Q: The target is a DUF6950 domain-containing protein from Aurantimonadaceae: MTRVTGWEKALVSVIERHAAMPFAWGKSDCGMLAADCVEAVLGEDLFGRYRGYSTELGAARKLKKGGFSTVEDVFSSAFEEVAPSLAQRGDVGVIERDGKIGAGVITSFGFACRGETSVRYEPITAVKRAFKVR

The starting antibody Fv, numbered sequentially along each chain, is: VH: EVQLVQSGAEVKKPGSSVKVSCKASGGTFSNHGISWVRQAPGQGLEWMGVINPKDDITNYAQKFQGRVTITADESTSTAYMELSSLRSEDTAVYYCARGLSVLVLGALGYWGQGTLVTVSS VL: NFMLTQPHSVSESPGKTVTISCTRSSGSILYGSVQWYQQRPGSAPTTVIYENNKRPSGVPDRFSGSIDSSSNSASLTISGLKTEDEADYYCQSTDYLTRSAVFGGGTKLTVL

This is the structural model for those sequences.
């Protein structure tokens, strides 16, 4: 797959939409942020089969139905892994904080991930694994 | 090889606005952040804000929020900084600077020559 | 934003070594790379250290950078001081909470 023309601005628009929302399972959570960003970058809703839940348990059931137990495995199945220091804007990845795994996307301001009230940004050095979205 | 050339010095009255240009040559423009940094006479460097020309994302220092606008024109490889409601405290040399990496928040590797803006009462 | 605190001035003789400190007020110094800029009178800044300890092409290896997490600080060290090293020096890092660049207050280095 190749990135669509204008993916840079489309990515910014998705992140801004999520930044204006509080955390909500199935609408703005780490998985849906990543899925929406991948759609903006590639022009296809590649992870559309993981949509349609409203709870944490619902999210886990969607992953199991897709044959995976973690978001990392979904990313690894779809994309080539890359060292975080070599990741590009629009690539996806995961961060680990206090034993919790969070999905997100590489942006101009660093690694964007879901916070409680908005999107948070972390340094690239905090990214555990990264995956080429292309 | 990358060069940043800024517009010439300006003398302004309080309450007016100034727009400084920064033209890049000799390298890529749109994949790197362009920051604006000012320096009042005898003072240190003060970051004002940044733009990524490729996606037009901006961020401004809290102190300048509401008074500063940073824009970029990818087709001319030029960034602009406009500061409104000028005061005597805004008398400074204004620098543009381009980042070394595609992330806008890293090292500022290339600097323009600076533009003196004098706000006289 | 956090603050980066530098000494106002330092001085040392030619051939000697000087160290300029840069202390972060809140959050870890490890959360954001540290850059160092040199500014000679009447000139724009130039980068002498980026990403904590890396030198751009053309910067002599007598310039070095380091991080001390126990004191929450960065340091610029200049060995074999030359008169042309007389300048103002600024540290800079990133505040990811505010998506901002943060500069230290600057240090005037005098080579006597």

A: None of these binders has been made or tested, so every structure and binding effect is a prediction.

Q: Is the heavy-chain L103→G variant expected to bind less well than the starting sequence?

A: Yes, weaker binding is predicted. This CDR-H3 leucine rests against target S108 and I124, and with glycine no reliable binding pose emerges. Removing the side chain probably costs packing and loosens the loop. The start remains the parent sequence.

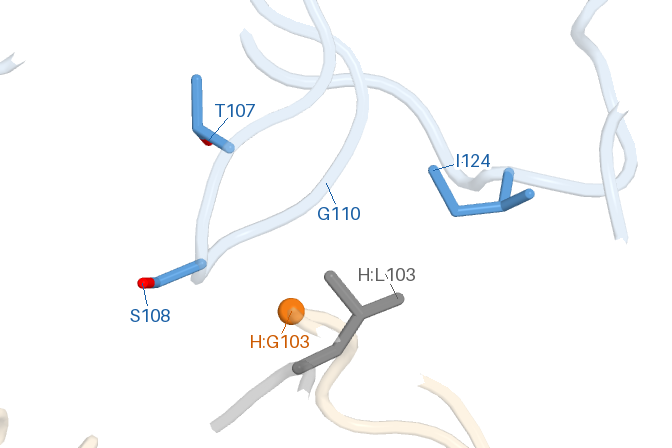
Heavy-chain L103→G, with the old side chain in gray, the new residue in orange, and target T107, S108, G110 and I124 in blue. The close-ups each come from a single predicted structure, whose polar contacts are dashed; some don't hold up in repeat predictions, and the text doesn't count them.

Q: Any predicted binding benefit from heavy-chain V50→T?

A: None. It's a predicted liability. The CDR-H2 valine touches target F109, whereas the threonine variant cannot be placed with confidence. The two side chains are similar in shape, which suggests that a hydroxyl is unwelcome beside that hydrophobic ring.

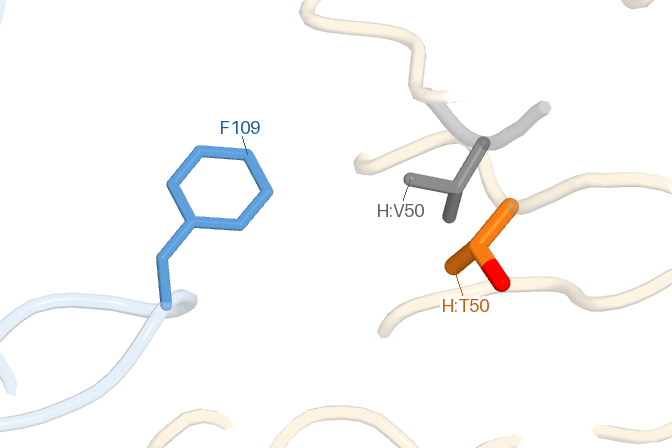
Heavy-chain V50→T beside target F109.

Q: Rate heavy-chain N52→F as positive, negative, or null for predicted affinity.

A: Strongly positive, by prediction. In CDR-H2, a hydrogen bond to target S108 gives way to a ring lying against target S108 and F109, which plausibly buries more nonpolar surface. Heavy-chain V104 also reaches target I124, and heavy-chain L105 gains a backbone-to-backbone hydrogen bond with target S108. Although heavy-chain D56 loses its salt bridge to target K9, this variant becomes the parent sequence.

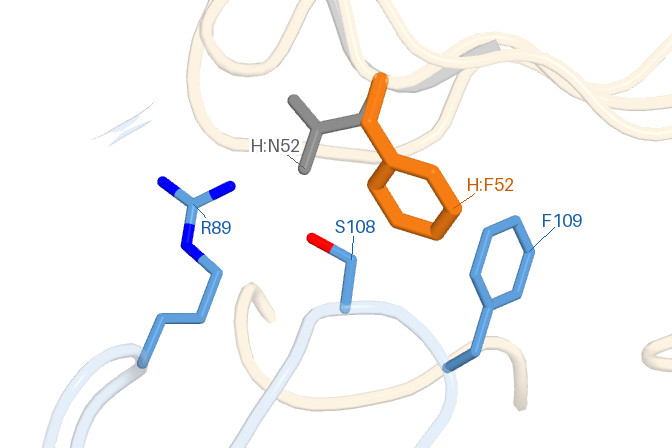
Heavy-chain N52→F with target R89, S108 and F109.

Q: Up, down, or flat: predicted binding after heavy-chain I57→L?

A: Flat, as modelled. Either isomer at this CDR-H2 position covers target V12 and F109, so the branching seems to matter little. A new contact between heavy-chain L103 and target R89 brings no evident gain, and the parent sequence keeps isoleucine.

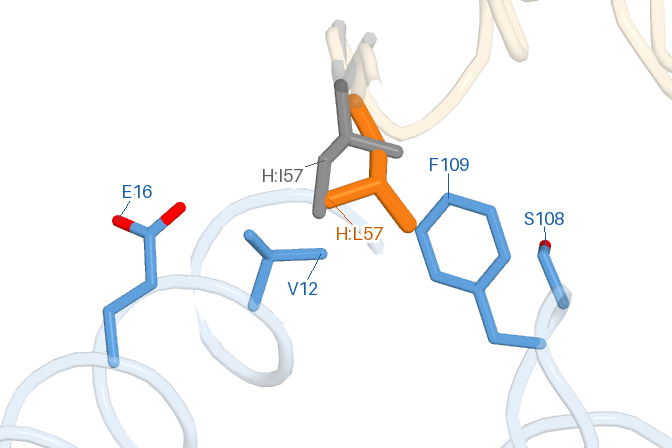
Heavy-chain I57→L with target V12, E16, S108 and F109.

Q: Would the light-chain Y96→G variant be expected to bind less well than the parent sequence?

A: Yes, weaker binding is expected. The CDR-L3 tyrosine lies along target Y121, E122 and P123, while glycine offers a backbone-to-backbone hydrogen bond with target Y121. Light-chain Y31 also shifts its packing from target P123 to R97. The new bond apparently cannot make up for the missing ring.

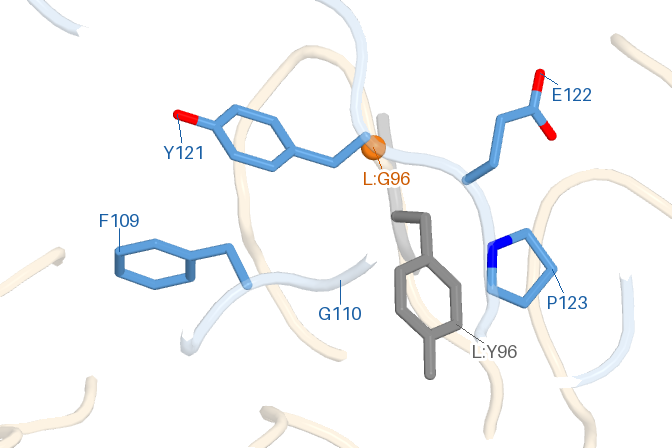
Light-chain Y96→G near target Y121, E122 and P123.

Q: Any expected binding benefit from light-chain Y96→I?

A: None. It's predicted to be a severe liability. Tyrosine's contacts with target Y121, E122 and P123 give way to an uncertain pose. Hydrophobicity alone seems insufficient here, and a branched side chain may fit poorly where a flat ring lies comfortably. Tyrosine stays.

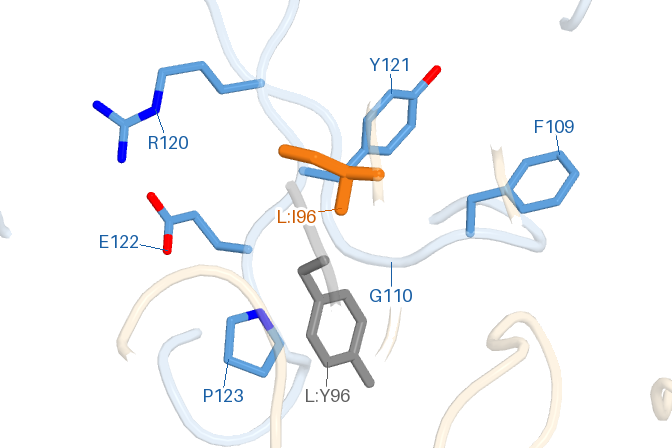
Light-chain Y96→I near target F109, Y121, E122 and P123.

Q: Rate heavy-chain F52→T together with light-chain R99→W as positive, negative, or null for modelled affinity.

A: Strongly negative, the prediction says. In the parent sequence, heavy-chain F52 meets target S108 and F109, and light-chain R99, in CDR-L3, meets target F109 and Y121. The variant has no dependable pose. Both mutations may disturb the packing around target F109, but their effects cannot be separated.

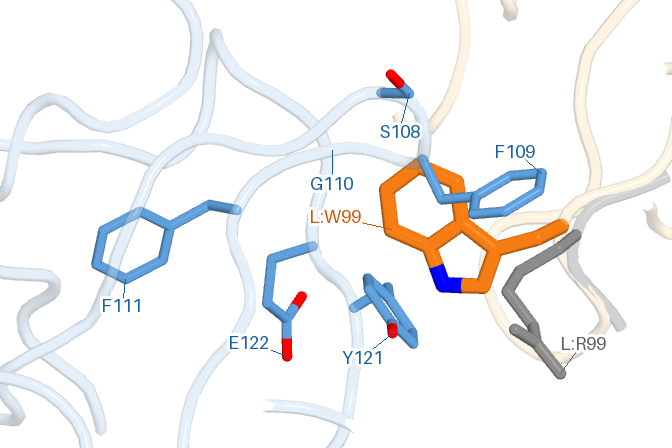
Light-chain R99→W near target F109 and Y121, with the variant laid onto the parent sequence's pose.

Q: Up, down, or flat: computed binding after heavy-chain D55→E?

A: Up, according to the prediction. The CDR-H2 aspartate already touches target V12, forms a salt bridge with target R89 and hydrogen-bonds to target S108. Glutamate keeps all of this and adds packing against target E8 and R89. Its extra methylene probably lets the same charge sit more snugly. The mutation joins the parent sequence.

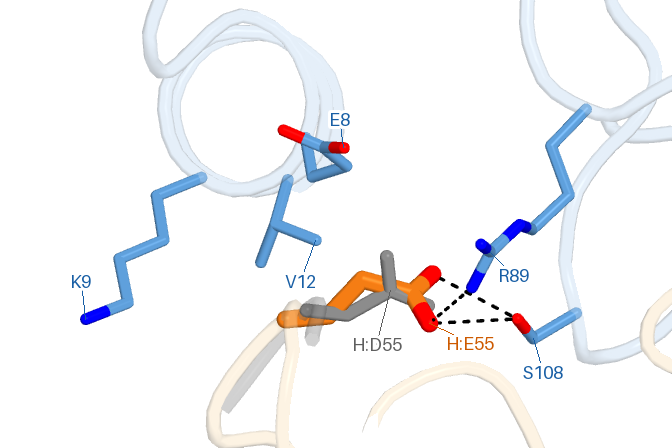
Heavy-chain D55→E with target E8, V12, R89 and S108.

Q: Is the variant combining heavy-chain I57→A with heavy-chain L105→V expected to bind less well than the parent sequence?

A: No; better binding is predicted. Alanine keeps the contact with target V12 but no longer reaches target F109. Valine, in CDR-H3, still touches target F109 but loses leucine's backbone hydrogen bond to target S108.

New backbone hydrogen bonds link heavy-chain N31 to target R89 and heavy-chain V102 to target S108, while heavy-chain L103 and V104 let go of target Q88 and I124, respectively. The smaller side chains may let the loops settle differently. Neither mutation can take the credit alone, and both enter the parent sequence.

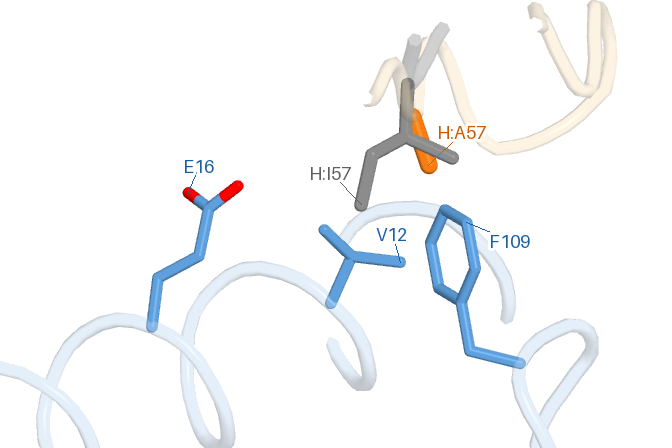
Heavy-chain I57→A with target V12, E16 and F109.

Q: Any expected binding benefit from heavy-chain N31→D?

A: No benefit and no harm are predicted. This CDR-H1 residue keeps its backbone hydrogen bond to target R89, and its side-chain hydrogen bond to that arginine becomes a salt bridge. The cost of stripping water from the new charge may offset the attraction. Asparagine stays.

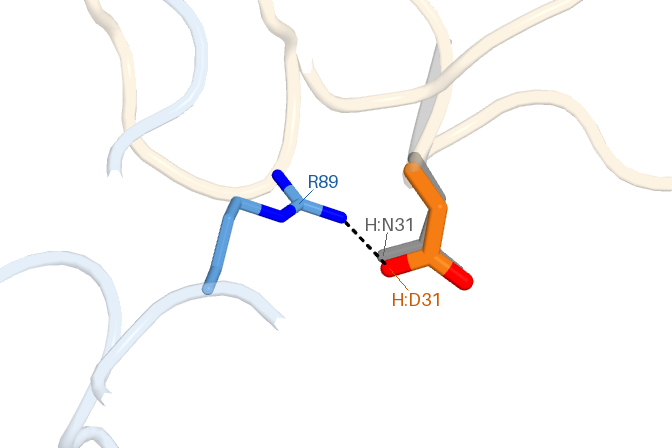
Heavy-chain N31→D beside target R89.

Q: Rate light-chain L97→S as positive, negative, or null for predicted affinity.

A: Null is the expectation. Neither leucine nor serine at this CDR-L3 position makes lasting contact with the target, which probably explains the indifference. The parent sequence is unchanged.

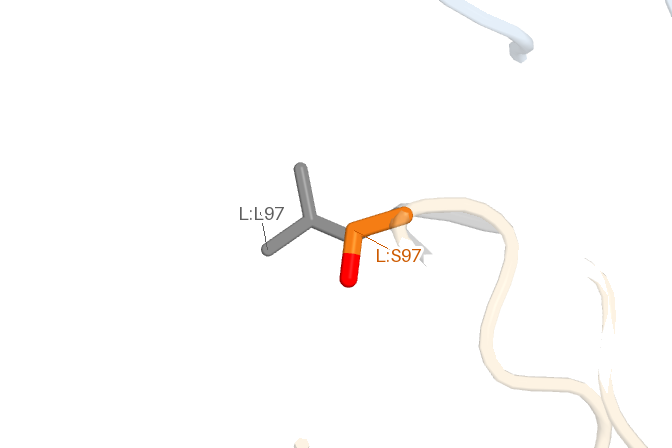
Light-chain L97→S, with no target residue close enough to be drawn.

Q: Up, down, or flat: modelled binding after light-chain Y31→R?

A: Flat, by prediction. The CDR-L1 tyrosine hydrogen-bonds to target R97 and E122 and leans on target R97 and P123. Arginine replaces that network with a salt bridge to target E122. It looks like an even trade, and tyrosine is retained.

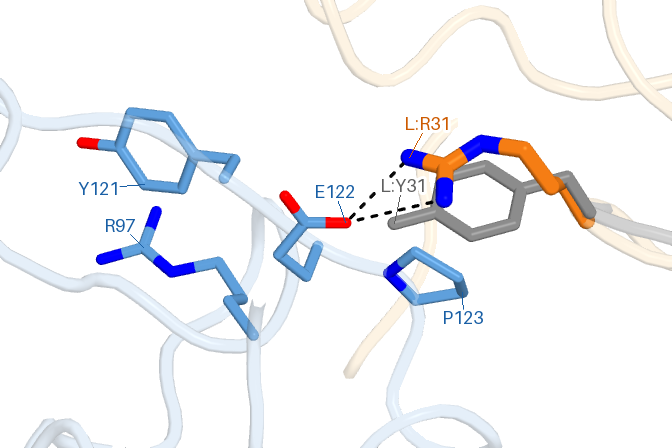
Light-chain Y31→R with target R97, E122 and P123.

Q: Would the light-chain R99→F variant be expected to bind less well than the parent sequence?

A: Yes, much weaker binding is predicted. Arginine lies against target F109 and Y121, but phenylalanine leaves the complex without a convincing pose. A long, flexible, positively charged side chain may suit these aromatic neighbors better than another ring does. That also fits the earlier variant with tryptophan here, though it carries a second mutation.

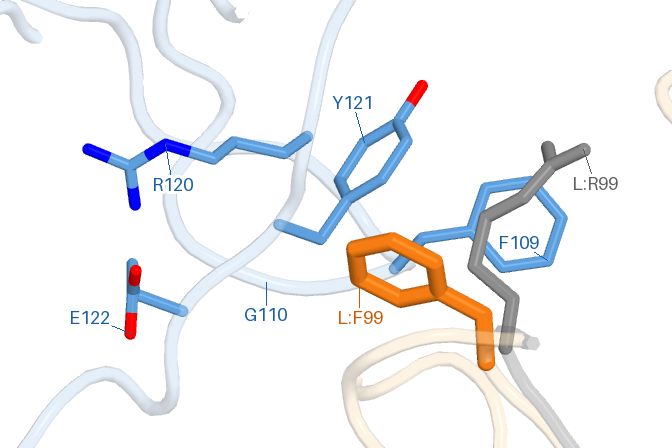
Light-chain R99→F near target F109 and Y121, with the variant superimposed on the parent sequence's pose.

Q: Any expected binding benefit from heavy-chain E55→R?

A: None. It's a major predicted liability. Glutamate pairs with target R89, hydrogen-bonds to target S108 and touches target E8 and V12, whereas the arginine variant cannot be positioned reliably. Reversing the charge probably turns attraction to target R89 into repulsion.

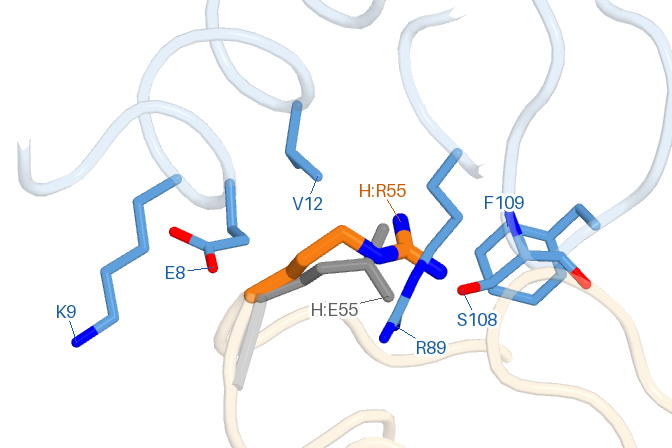
Heavy-chain E55→R near target E8, V12, R89 and S108, with the variant laid onto the parent sequence's pose.

Q: Rate light-chain Y31→L as positive, negative, or null for predicted affinity.

A: Negative, as computed. Leucine only grazes target P123 and cannot make tyrosine's hydrogen bonds to target R97 and E122. New contacts from light-chain Y96 to target F109 and G110 do not compensate. Since arginine is tolerated here, a polar link to target E122 may be what counts.

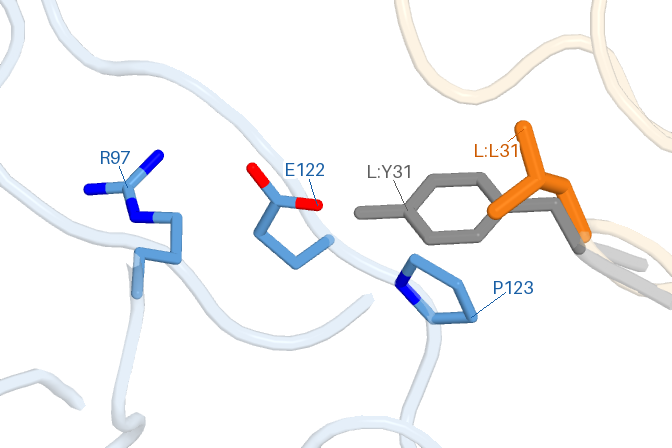
Light-chain Y31→L with target R97, E122 and P123.

Q: Up, down, or flat: computed binding after heavy-chain F52→R plus heavy-chain E55→W?

A: Sharply down, in the prediction. The variant gives up both the ring against target S108 and F109 and the acid paired with target R89, and no trustworthy pose remains. Added bulk and a positive charge near target R89 could each contribute, but the blame cannot be divided.

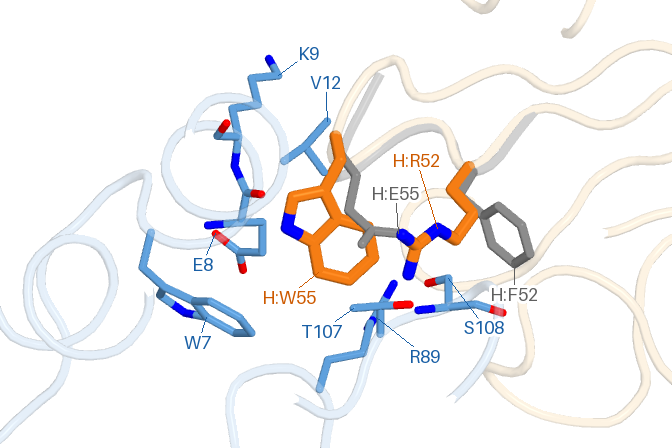
Heavy-chain F52→R and E55→W near target E8, V12, R89 and S108, with the variant superimposed on the parent sequence's pose.

Q: Is the heavy-chain A57→F variant expected to bind less well than the parent sequence?

A: Yes, far weaker binding is predicted. Phenylalanine keeps alanine's contact with target V12 and adds target F109, and light-chain R99 gains a hydrogen bond to target Y121. However, the backbone hydrogen bonds from heavy-chain N31 to target R89 and from heavy-chain V102 to target S108 disappear, as does the bond from light-chain Y31 to target E122. The large ring may gain local contact by nudging other loops out of place. Alanine stays.

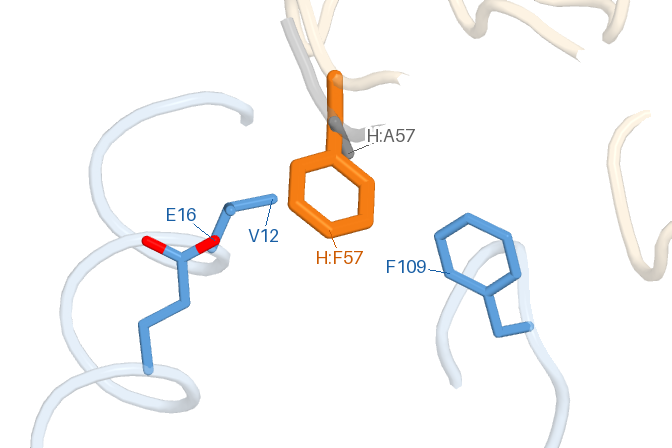
Heavy-chain A57→F with target V12, E16 and F109.

Q: Which sequence comes out best overall?

A: The one carrying heavy-chain N52→F, D55→E, I57→A and L105→V, with the light chain unchanged. It is predicted to bind far better than the start, and its interface is modelled with confidence.

Its sequence is: VH: EVQLVQSGAEVKKPGSSVKVSCKASGGTFSNHGISWVRQAPGQGLEWMGVIFPKEDATNYAQKFQGRVTITADESTSTAYMELSSLRSEDTAVYYCARGLSVLVVGALGYWGQGTLVTVSS VL: NFMLTQPHSVSESPGKTVTISCTRSSGSILYGSVQWYQQRPGSAPTTVIYENNKRPSGVPDRFSGSIDSSSNSASLTISGLKTEDEADYYCQSTDYLTRSAVFGGGTKLTVL

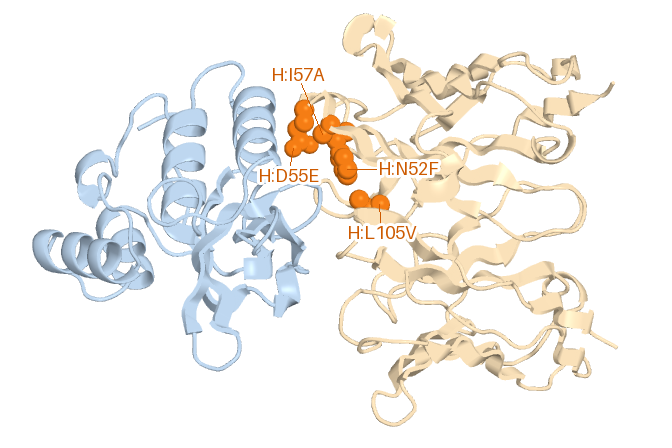
The whole final complex, with the target in pale blue, the binder in pale orange and the side chains that differ from the start as orange spheres.

Q: What does this target want from a binder?

A: The predictions favor close, largely nonpolar packing around the target loop bearing S108 and F109. That means an aromatic ring at heavy-chain 52, valine over threonine at heavy-chain 50, and CDR-H3 backbone hydrogen bonds to target S108. Nearby, they favor leucine at heavy-chain 103, against target R89 and I106, and an acid at heavy-chain 55, preferably glutamate, to pair with target R89. Heavy-chain A57 and V105 are favored as a pair, and heavy-chain 31 accepts asparagine or aspartate.

Along target Y121 to P123, they favor tyrosine at light-chain 96, arginine at light-chain 99, and a side chain at light-chain 31 that can bond to target E122. They argue against a positive charge at heavy-chain 55, a bulky ring at heavy-chain 57 or light-chain 99, glycine at heavy-chain 103, leucine at light-chain 31, and giving up the ring at light-chain 96.